# Fitting a nanobody to a PqqD family protein

How can a binder cover greasy helix side chains while satisfying the polar backbone and acidic groups beside them? That is the problem posed by this site on a PqqD family protein from Paenibacillus. The structures and outcomes here are all computed, with no measured affinity behind them.

Target: MMYKLNARDFGWNKIDEDFVVFTMTDEKYHVFNETAKDLFEFIHVHEGCSIDDINNYFKQNYEIENQEQLSQDIKILLEQMQQIGMLYEIS

Starting nanobody: QVQLVESGGGSVQAGGSLRLSCAASGSTIRLYNYGWFRQAPGKEREGVAALQTIAGIRYYADSVKGRFTVSLDNAKNTVYLQMNSLKPEDTALYYCAADTNALVNALRPSTMEYWGQGTQVTVSA

Predicted starting complex, target first:
């Protein structure tokens, strides 16, 4: 399962200290936290990635106490990015 | 529909400690971000500490780093702010805030959806 950005459906910029995303789907500005920014940047740099790639990235860059919970949490982040129109899933 | 209730505020001398609690109730909606904010008289509300439940990440304002610790008790749906080495400058009304959006920065008051009524912290010299 692969995830790719809908690059036509949002924009982003750093405004002062904030990472700000504008989404066309709901026409809203979102101030992303560091985890959401890291996830976005990872997918962007890799021009798409699998959920396993994302899980491995988080395991290497964050202190993870519960590996099963991490996988569920990453799915939540991905689902919310999809809901605002930033990603789509490729089988 | 989410209700947040802060407690644990009070008066303390400089150098002292307080622990604030924020109990979340009233909905089965999952909360992914918690933030503590404070507002002194005549000043704007500012973010103090935040906890993102995904990956367990904690954020702190520079003015409180090393002195304040945010934590979550999932079983009680309660977030805590442990405040040590308190200074008169920490005097403020402290608010708990929470959000169902896991993507948002919980140190920014404009991003938070649910708010408590606040608990007063007073630190005397």
């Amino acid at each position: 399962m692969m995830y790719k950005l809908n690059a036509r459906d949002f924009g982003w910029n750093k405004i002062d200290e904030d990472f700000v995303v504008f989404t066309m789907t709901d026409e809203k500005y979102h101030v992303f936290n560091e985890t959401a920014k890291d996830l976005f940047e990872f997918i962007h740099v890799h021009e798409g990635c699998s959920i396993d790639d994302i899980n491995n990235y988080f395991k290497q860059n964050y202190e993870i106490e519960n590996q099963e919970q991490l996988s569920q949490d990453i799915k939540i982040l991905l689902e919310q990015m999809q809901q605002i129109g930033m990603l789509y899933e490729i089988s | 529909q989410v209700q947040l209730v802060e407690s644990g505020g009070g008066s303390v001398q400089a150098g002292g400690s307080l622990r604030l609690s924020c109990a979340a109730s009233g909905s089965t909606i999952r909360l992914y971000n918690y933030g503590w904010f404070r507002q002194a008289p005549g000043k704007e509300r500012e973010g103090v500490a935040a906890l993102q439940t995904i990956a367990g990440i904690r954020y702190y304002a520079d003015s409180v780093k090393g002195r304040f610790t945010v934590s979550l008790d999932n079983a009680k749906n309660t977030v805590y702010l442990q405040m040590n080495s308190l200074k008169p400058e920490d005097t403020a009304l402290y608010y708990c805030a929470a959000d169902t959006n896991a993507l948002v920065n919980a140190l920014r008051p404009s991003t938070m959806e649910y708010w408590g009524q606040g608990t007063q912290v007073t630190v005397s010299a």

Numbering runs sequentially along each chain, without an antibody scheme. Mutations are always in the binder, and each candidate is built from and compared with the best design so far.

## 1. A102->P

Q: What does A102->P do in CDR3?

A: It ranks lower and is dropped. The backbone of A102 hydrogen-bonds to target N33 and Q80, whereas the mutant cannot be placed reliably. Proline lacks an amide hydrogen, which may matter here.

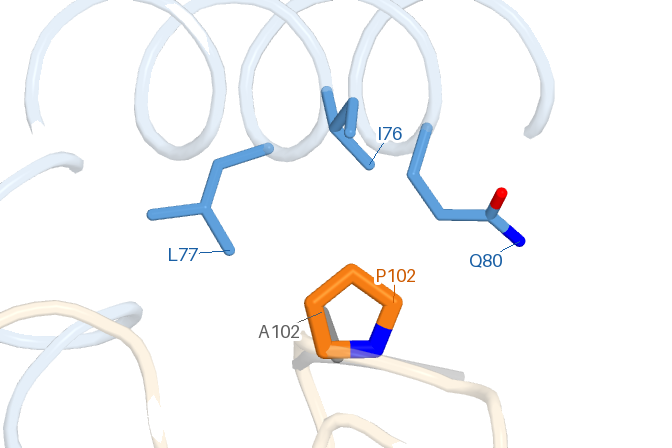
A102->P near target I76, L77 and Q80, with the old side chain gray, the new one orange and target residues blue. Here and below, any dashes link polar atoms that lie close in one sampled model; the description keeps to bonds found in a majority of the models.

## 2. N33->Y/I54->F/T100->E

Q: How does N33->Y/I54->F/T100->E fare, with one mutation per CDR?

A: It underperforms badly in silico, yielding no trustworthy complex. Originally, binder N33 grazes target N33, I54 rests against target D73 and L77, and the T100 backbone hydrogen-bonds to target Q80. Larger side chains may crowd the site, but none can be singled out.

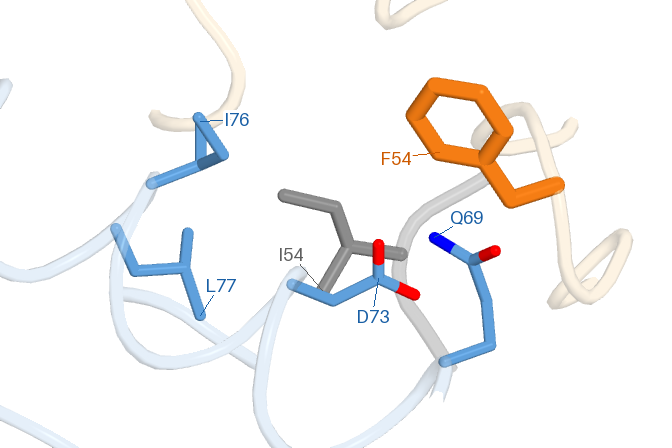
I54->F laid onto the earlier pose, near target Q69, D73, I76 and L77.

## 3. Y32->I

Q: Does Y32->I, which removes a CDR1 ring, matter?

A: It is predicted to be neutral and is not kept. Either residue lies against target I76, suggesting that an aliphatic group can serve here. Elsewhere, binder L103 reaches target I84, while Q52 loses its hydrogen bond to target T35.

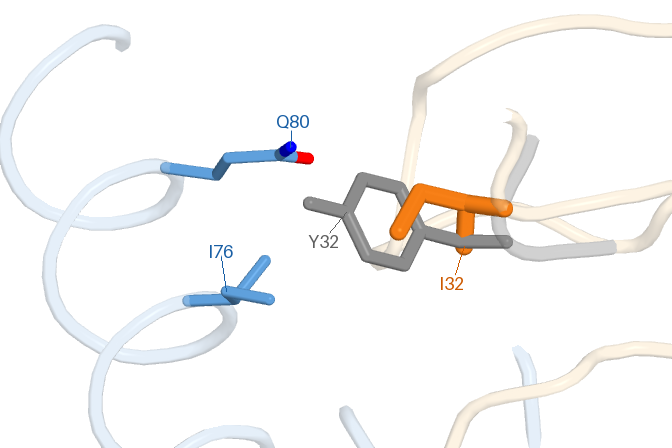
Y32->I near target I76 and Q80.

## 4. L103->R/N105->D

Q: What happens when L103->R/N105->D adds charges to CDR3?

A: The candidate ranks far worse, with no dependable pose. L103 normally nestles among target F32, A36, Q80 and M81, and N105 pairs backbones with target V31. Burying arginine in that largely nonpolar pocket is a plausible cost, though aspartate may contribute.

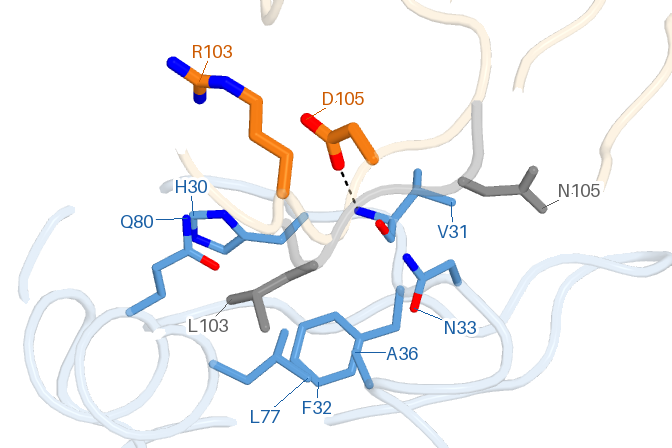
L103->R/N105->D near target V31, F32, N33, A36, L77 and Q80.

## 5. I57->R/A102->P/V104->D

Q: What comes of I57->R/A102->P/V104->D?

A: It outperforms the start in silico and becomes the best design so far. P102 gives up the hydrogen bond to target Q80, keeps the one to N33, and lays its ring against I76, L77 and Q80. D104 retains the backbone bond to target N33, and R57 in CDR2 still leans on target Y62. Binder Y59 and T100 lose hydrogen bonds. Since proline alone ranks lower, its effect apparently depends on the accompanying mutations.

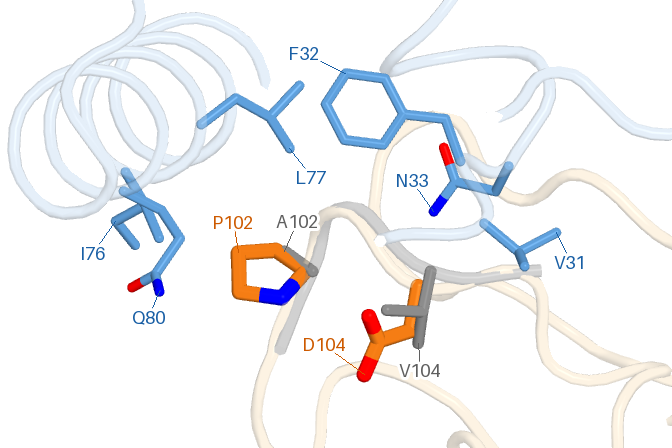
A102->P/V104->D near target V31, F32, N33, I76, L77 and Q80.

## 6. N33->T/A55->N/Y59->H

Q: Where does N33->T/A55->N/Y59->H land?

A: It ranks about level, so nothing carries forward. In CDR2, A55 only skims the target, whereas N55 hydrogen-bonds to target T35 and meets F58 and Y62. However, H59 largely lets go of target E34, and T33 adds little. Gains and losses may cancel.

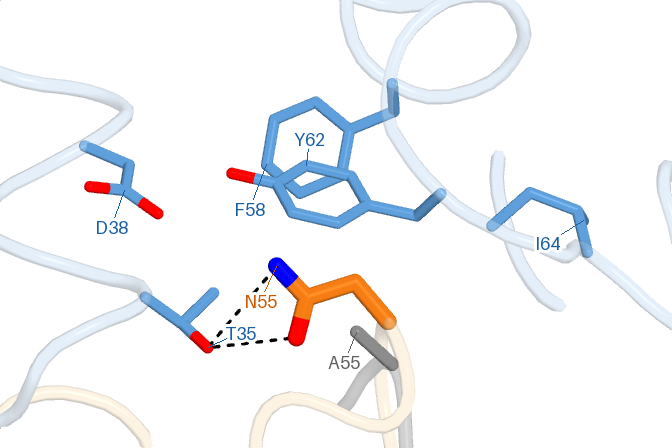
A55->N near target T35, D38, F58, Y62 and I64.

## 7. R30->Q/Y32->I/N101->S

Q: What is the effect of R30->Q/Y32->I/N101->S?

A: It is predicted to be strongly deleterious. Both CDR1 positions lose touch with target I76, and the shorter S101 in CDR3 only brushes target Q80, where asparagine rested. Y32->I alone is neutral on the starting design, so the cost may lie in its partners or the changed background.

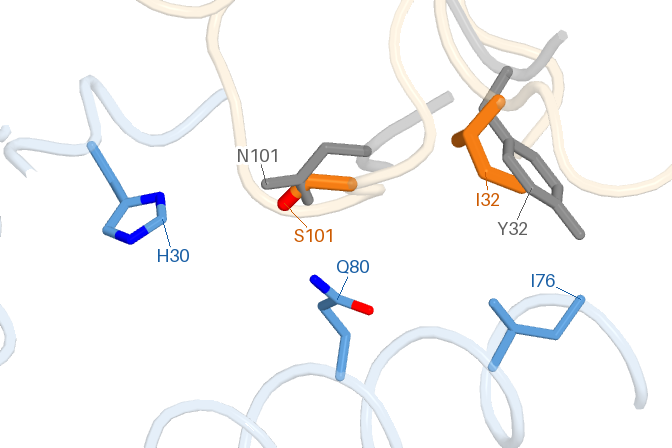
N101->S/Y32->I near target H30, I76 and Q80.

## 8. G56->S

Q: What does G56->S do to CDR2?

A: It ranks far higher and is carried forward. Glycine has no stable contact and serine merely grazes target I64, so contacts do not explain the gain. Serine allows fewer backbone conformations and might steady the loop.

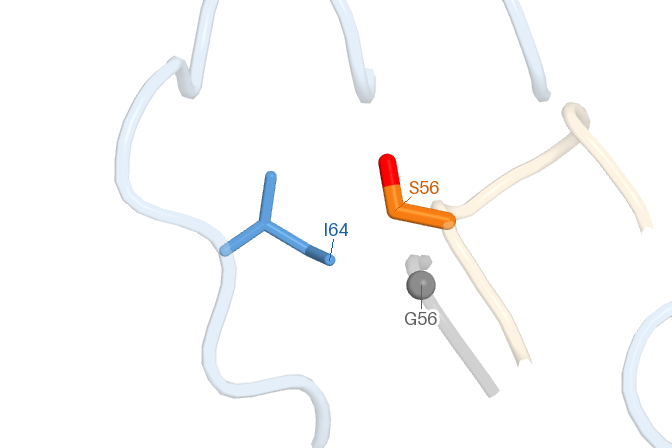
G56->S near target I64.

## 9. A55->L/L107->F

Q: How does A55->L/L107->F compare?

A: It is superior by the score, and both mutations stay. A55 by now touches target Y62 and makes a backbone hydrogen bond to D73. Leucine keeps both and extends to target T35, F58 and L70. Filling this largely hydrophobic hollow is the likelier explanation, since CDR3 position 107 makes no lasting target contact either way, but neither mutation is tested alone.

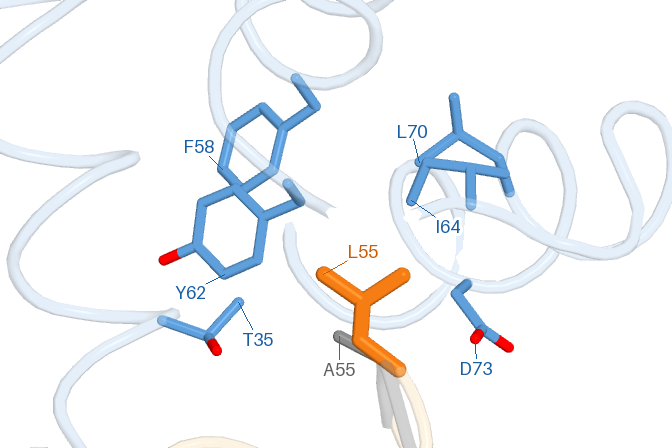
A55->L near target T35, F58, Y62, I64, L70 and D73.

## 10. R30->S/Q52->A/L55->P

Q: And R30->S/Q52->A/L55->P?

A: This candidate ranks worse. P55 still touches target T35, L70 and D73, but loses the aromatic F58 and Y62 and the backbone bond to D73, consistent with its compact ring and missing amide hydrogen. A52 no longer reaches target N33, and S30 loses a faint contact with target I76, so the blame may be shared.

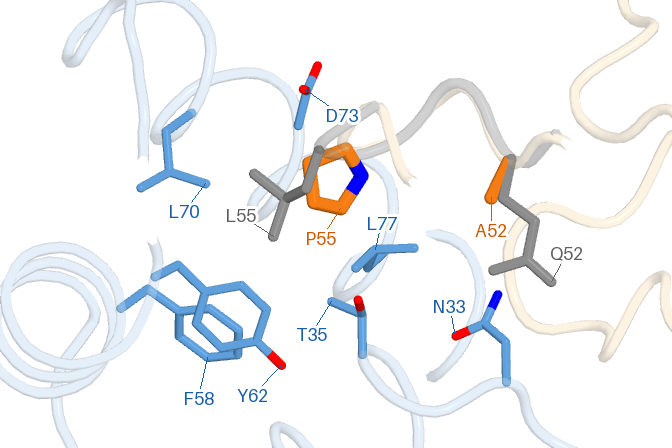
L55->P/Q52->A near target N33, T35, F58, Y62, L70, D73 and L77.

## 11. Q52->E/D104->V

Q: What if Q52->E/D104->V moves a negative charge from CDR3 to CDR2?

A: The result is inferior by the score. Both positions keep their contacts with target N33, although binder L55 slips off target L70. Glutamate may be unwelcome on this acidic surface, or aspartate may suit position 104 better. The contacts cannot decide between these.

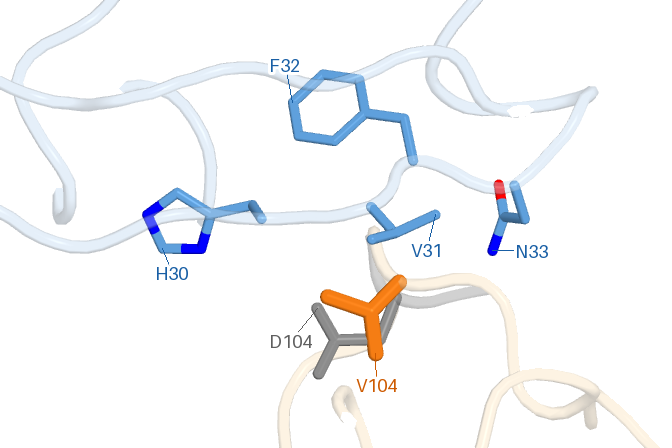
D104->V near target H30, V31, F32 and N33.

## 12. Y32->L/R57->L/N105->I

Q: How do the aliphatic replacements Y32->L/R57->L/N105->I perform?

A: They underperform in silico. L32 scarcely reaches target I76, while L57 still meets target Y62. I105 preserves the backbone pairing with target V31 but loses N33. Binder L55 also pulls away from target L70 and D73, and new hydrogen bonds from Q52 and D104 apparently fail to compensate.

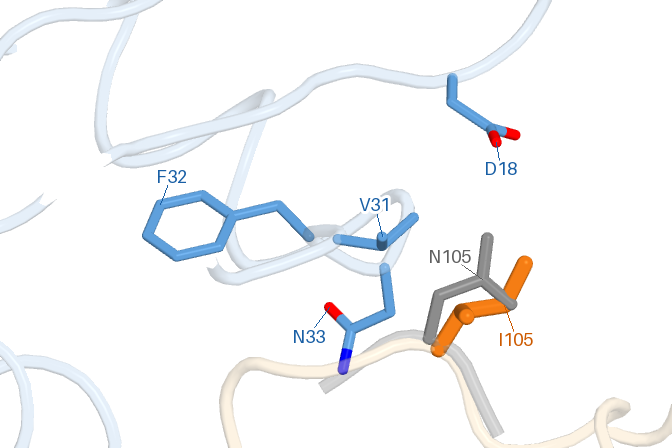
N105->I near target D18, V31, F32 and N33.

## 13. L55->P/P102->G

Q: What follows from L55->P/P102->G?

A: The candidate ranks far lower, and the pose shifts. Position 55 leaves its hollow around target F58 and Y62, and position 102 loses target N33, I76 and Q80. Weakening the packing of CDR2 and CDR3 together probably leaves too little to hold the orientation.

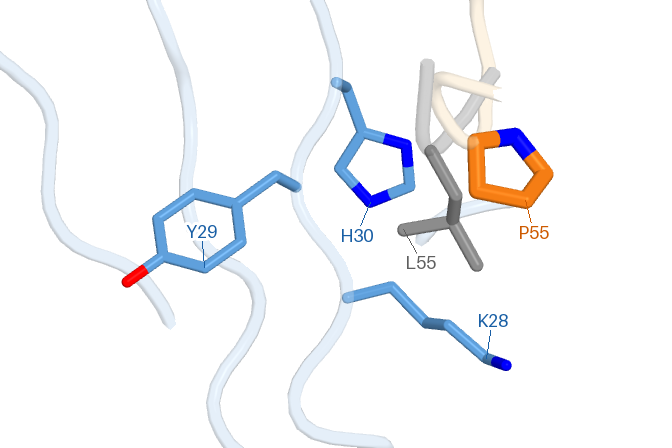
L55->P with the old binder laid onto the new pose, near target K28, Y29 and H30.

## 14. I54->L

Q: Does swapping isomers with I54->L register?

A: The ranking is essentially unchanged, and isoleucine stays. Both side chains cover target D73, I76 and L77, although binder P102 loses I76. This helix surface seems to accept either branching pattern.

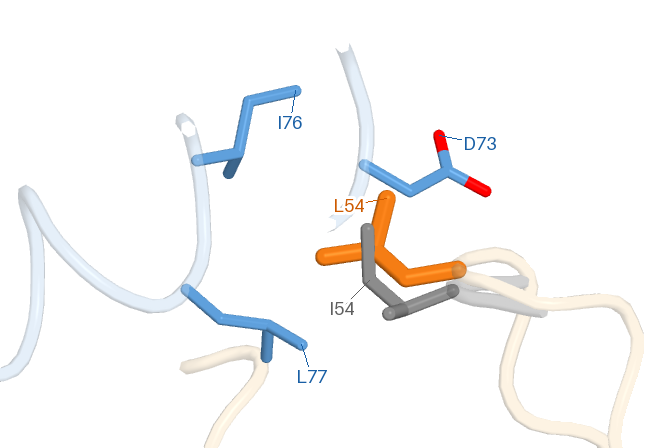
I54->L near target D73, I76 and L77.

## 15. Q52->M/R108->Y

Q: What does Q52->M/R108->Y bring?

A: It is predicted to be deleterious. M52 lies against target N33 as glutamine does. In CDR3, Y108 trades arginine's salt bridge with target D18 for a hydrogen bond and adds packing on V31. Losing the charge pair is a reasonable suspect, although methionine may also cost something.

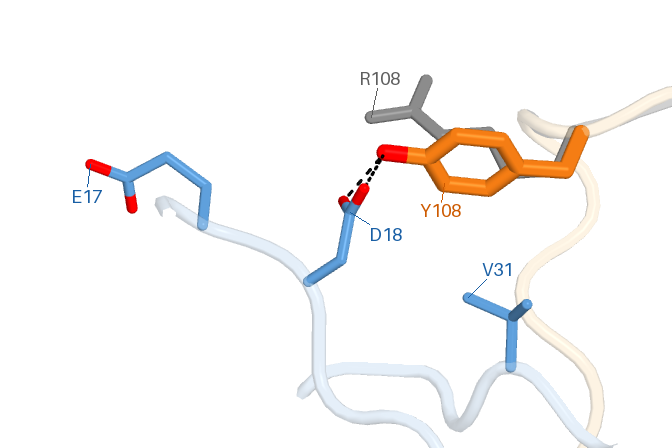
R108->Y near target E17, D18 and V31.

## 16. T111->V

Q: What happens when T111->V replaces a CDR3 hydroxyl with a methyl?

A: The two designs rank about equally, and threonine stays. These similarly shaped residues both sit against target V31, so the hydroxyl appears dispensable.

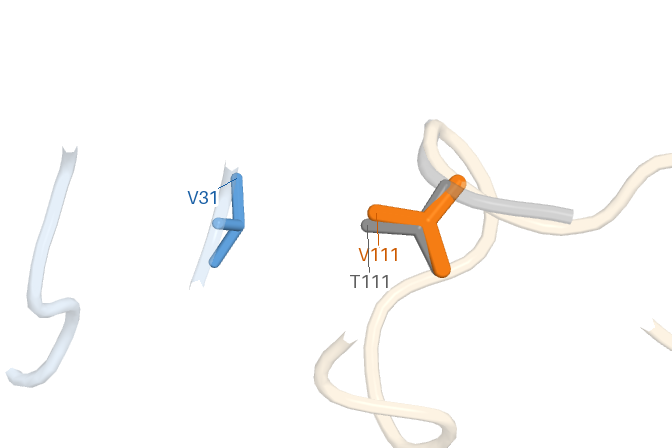
T111->V near target V31.

## What this target wants

The best design overall is candidate 9, carrying A55->L/G56->S/I57->R/A102->P/V104->D/L107->F. It ranks far above the start, with a confidently modelled interface.

Final nanobody: QVQLVESGGGSVQAGGSLRLSCAASGSTIRLYNYGWFRQAPGKEREGVAALQTILSRRYYADSVKGRFTVSLDNAKNTVYLQMNSLKPEDTALYYCAADTNPLDNAFRPSTMEYWGQGTQVTVSA

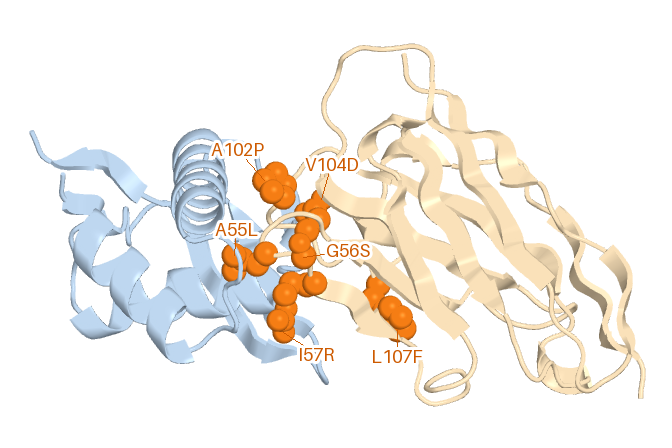
The final complex, with the target pale blue, the binder pale orange and side chains that differ from the start as orange spheres.

The predictions favor hydrophobic anchors in CDR2 and CDR3: L55 among target F58, Y62 and L70, and L103 among target F32, A36, L77 and M81. Isoleucine or leucine at binder 54, together with Y32 and P102, covers the helix around target I76, though proline is favored only in combination. Serine is strongly preferred to glycine at binder 56, for reasons the contacts leave open.

On the polar side, the favored design keeps backbone hydrogen bonds from binder positions 102 to 105 to target N33 and V31, and a positive R108 opposite target D18. Binder 111 accepts threonine or valine.

The predictions discourage charge at binder 103, proline at 55, glycine at 102, and replacing Q52 or R108. Each of these warnings comes from combined mutations, so the individual costs remain uncertain.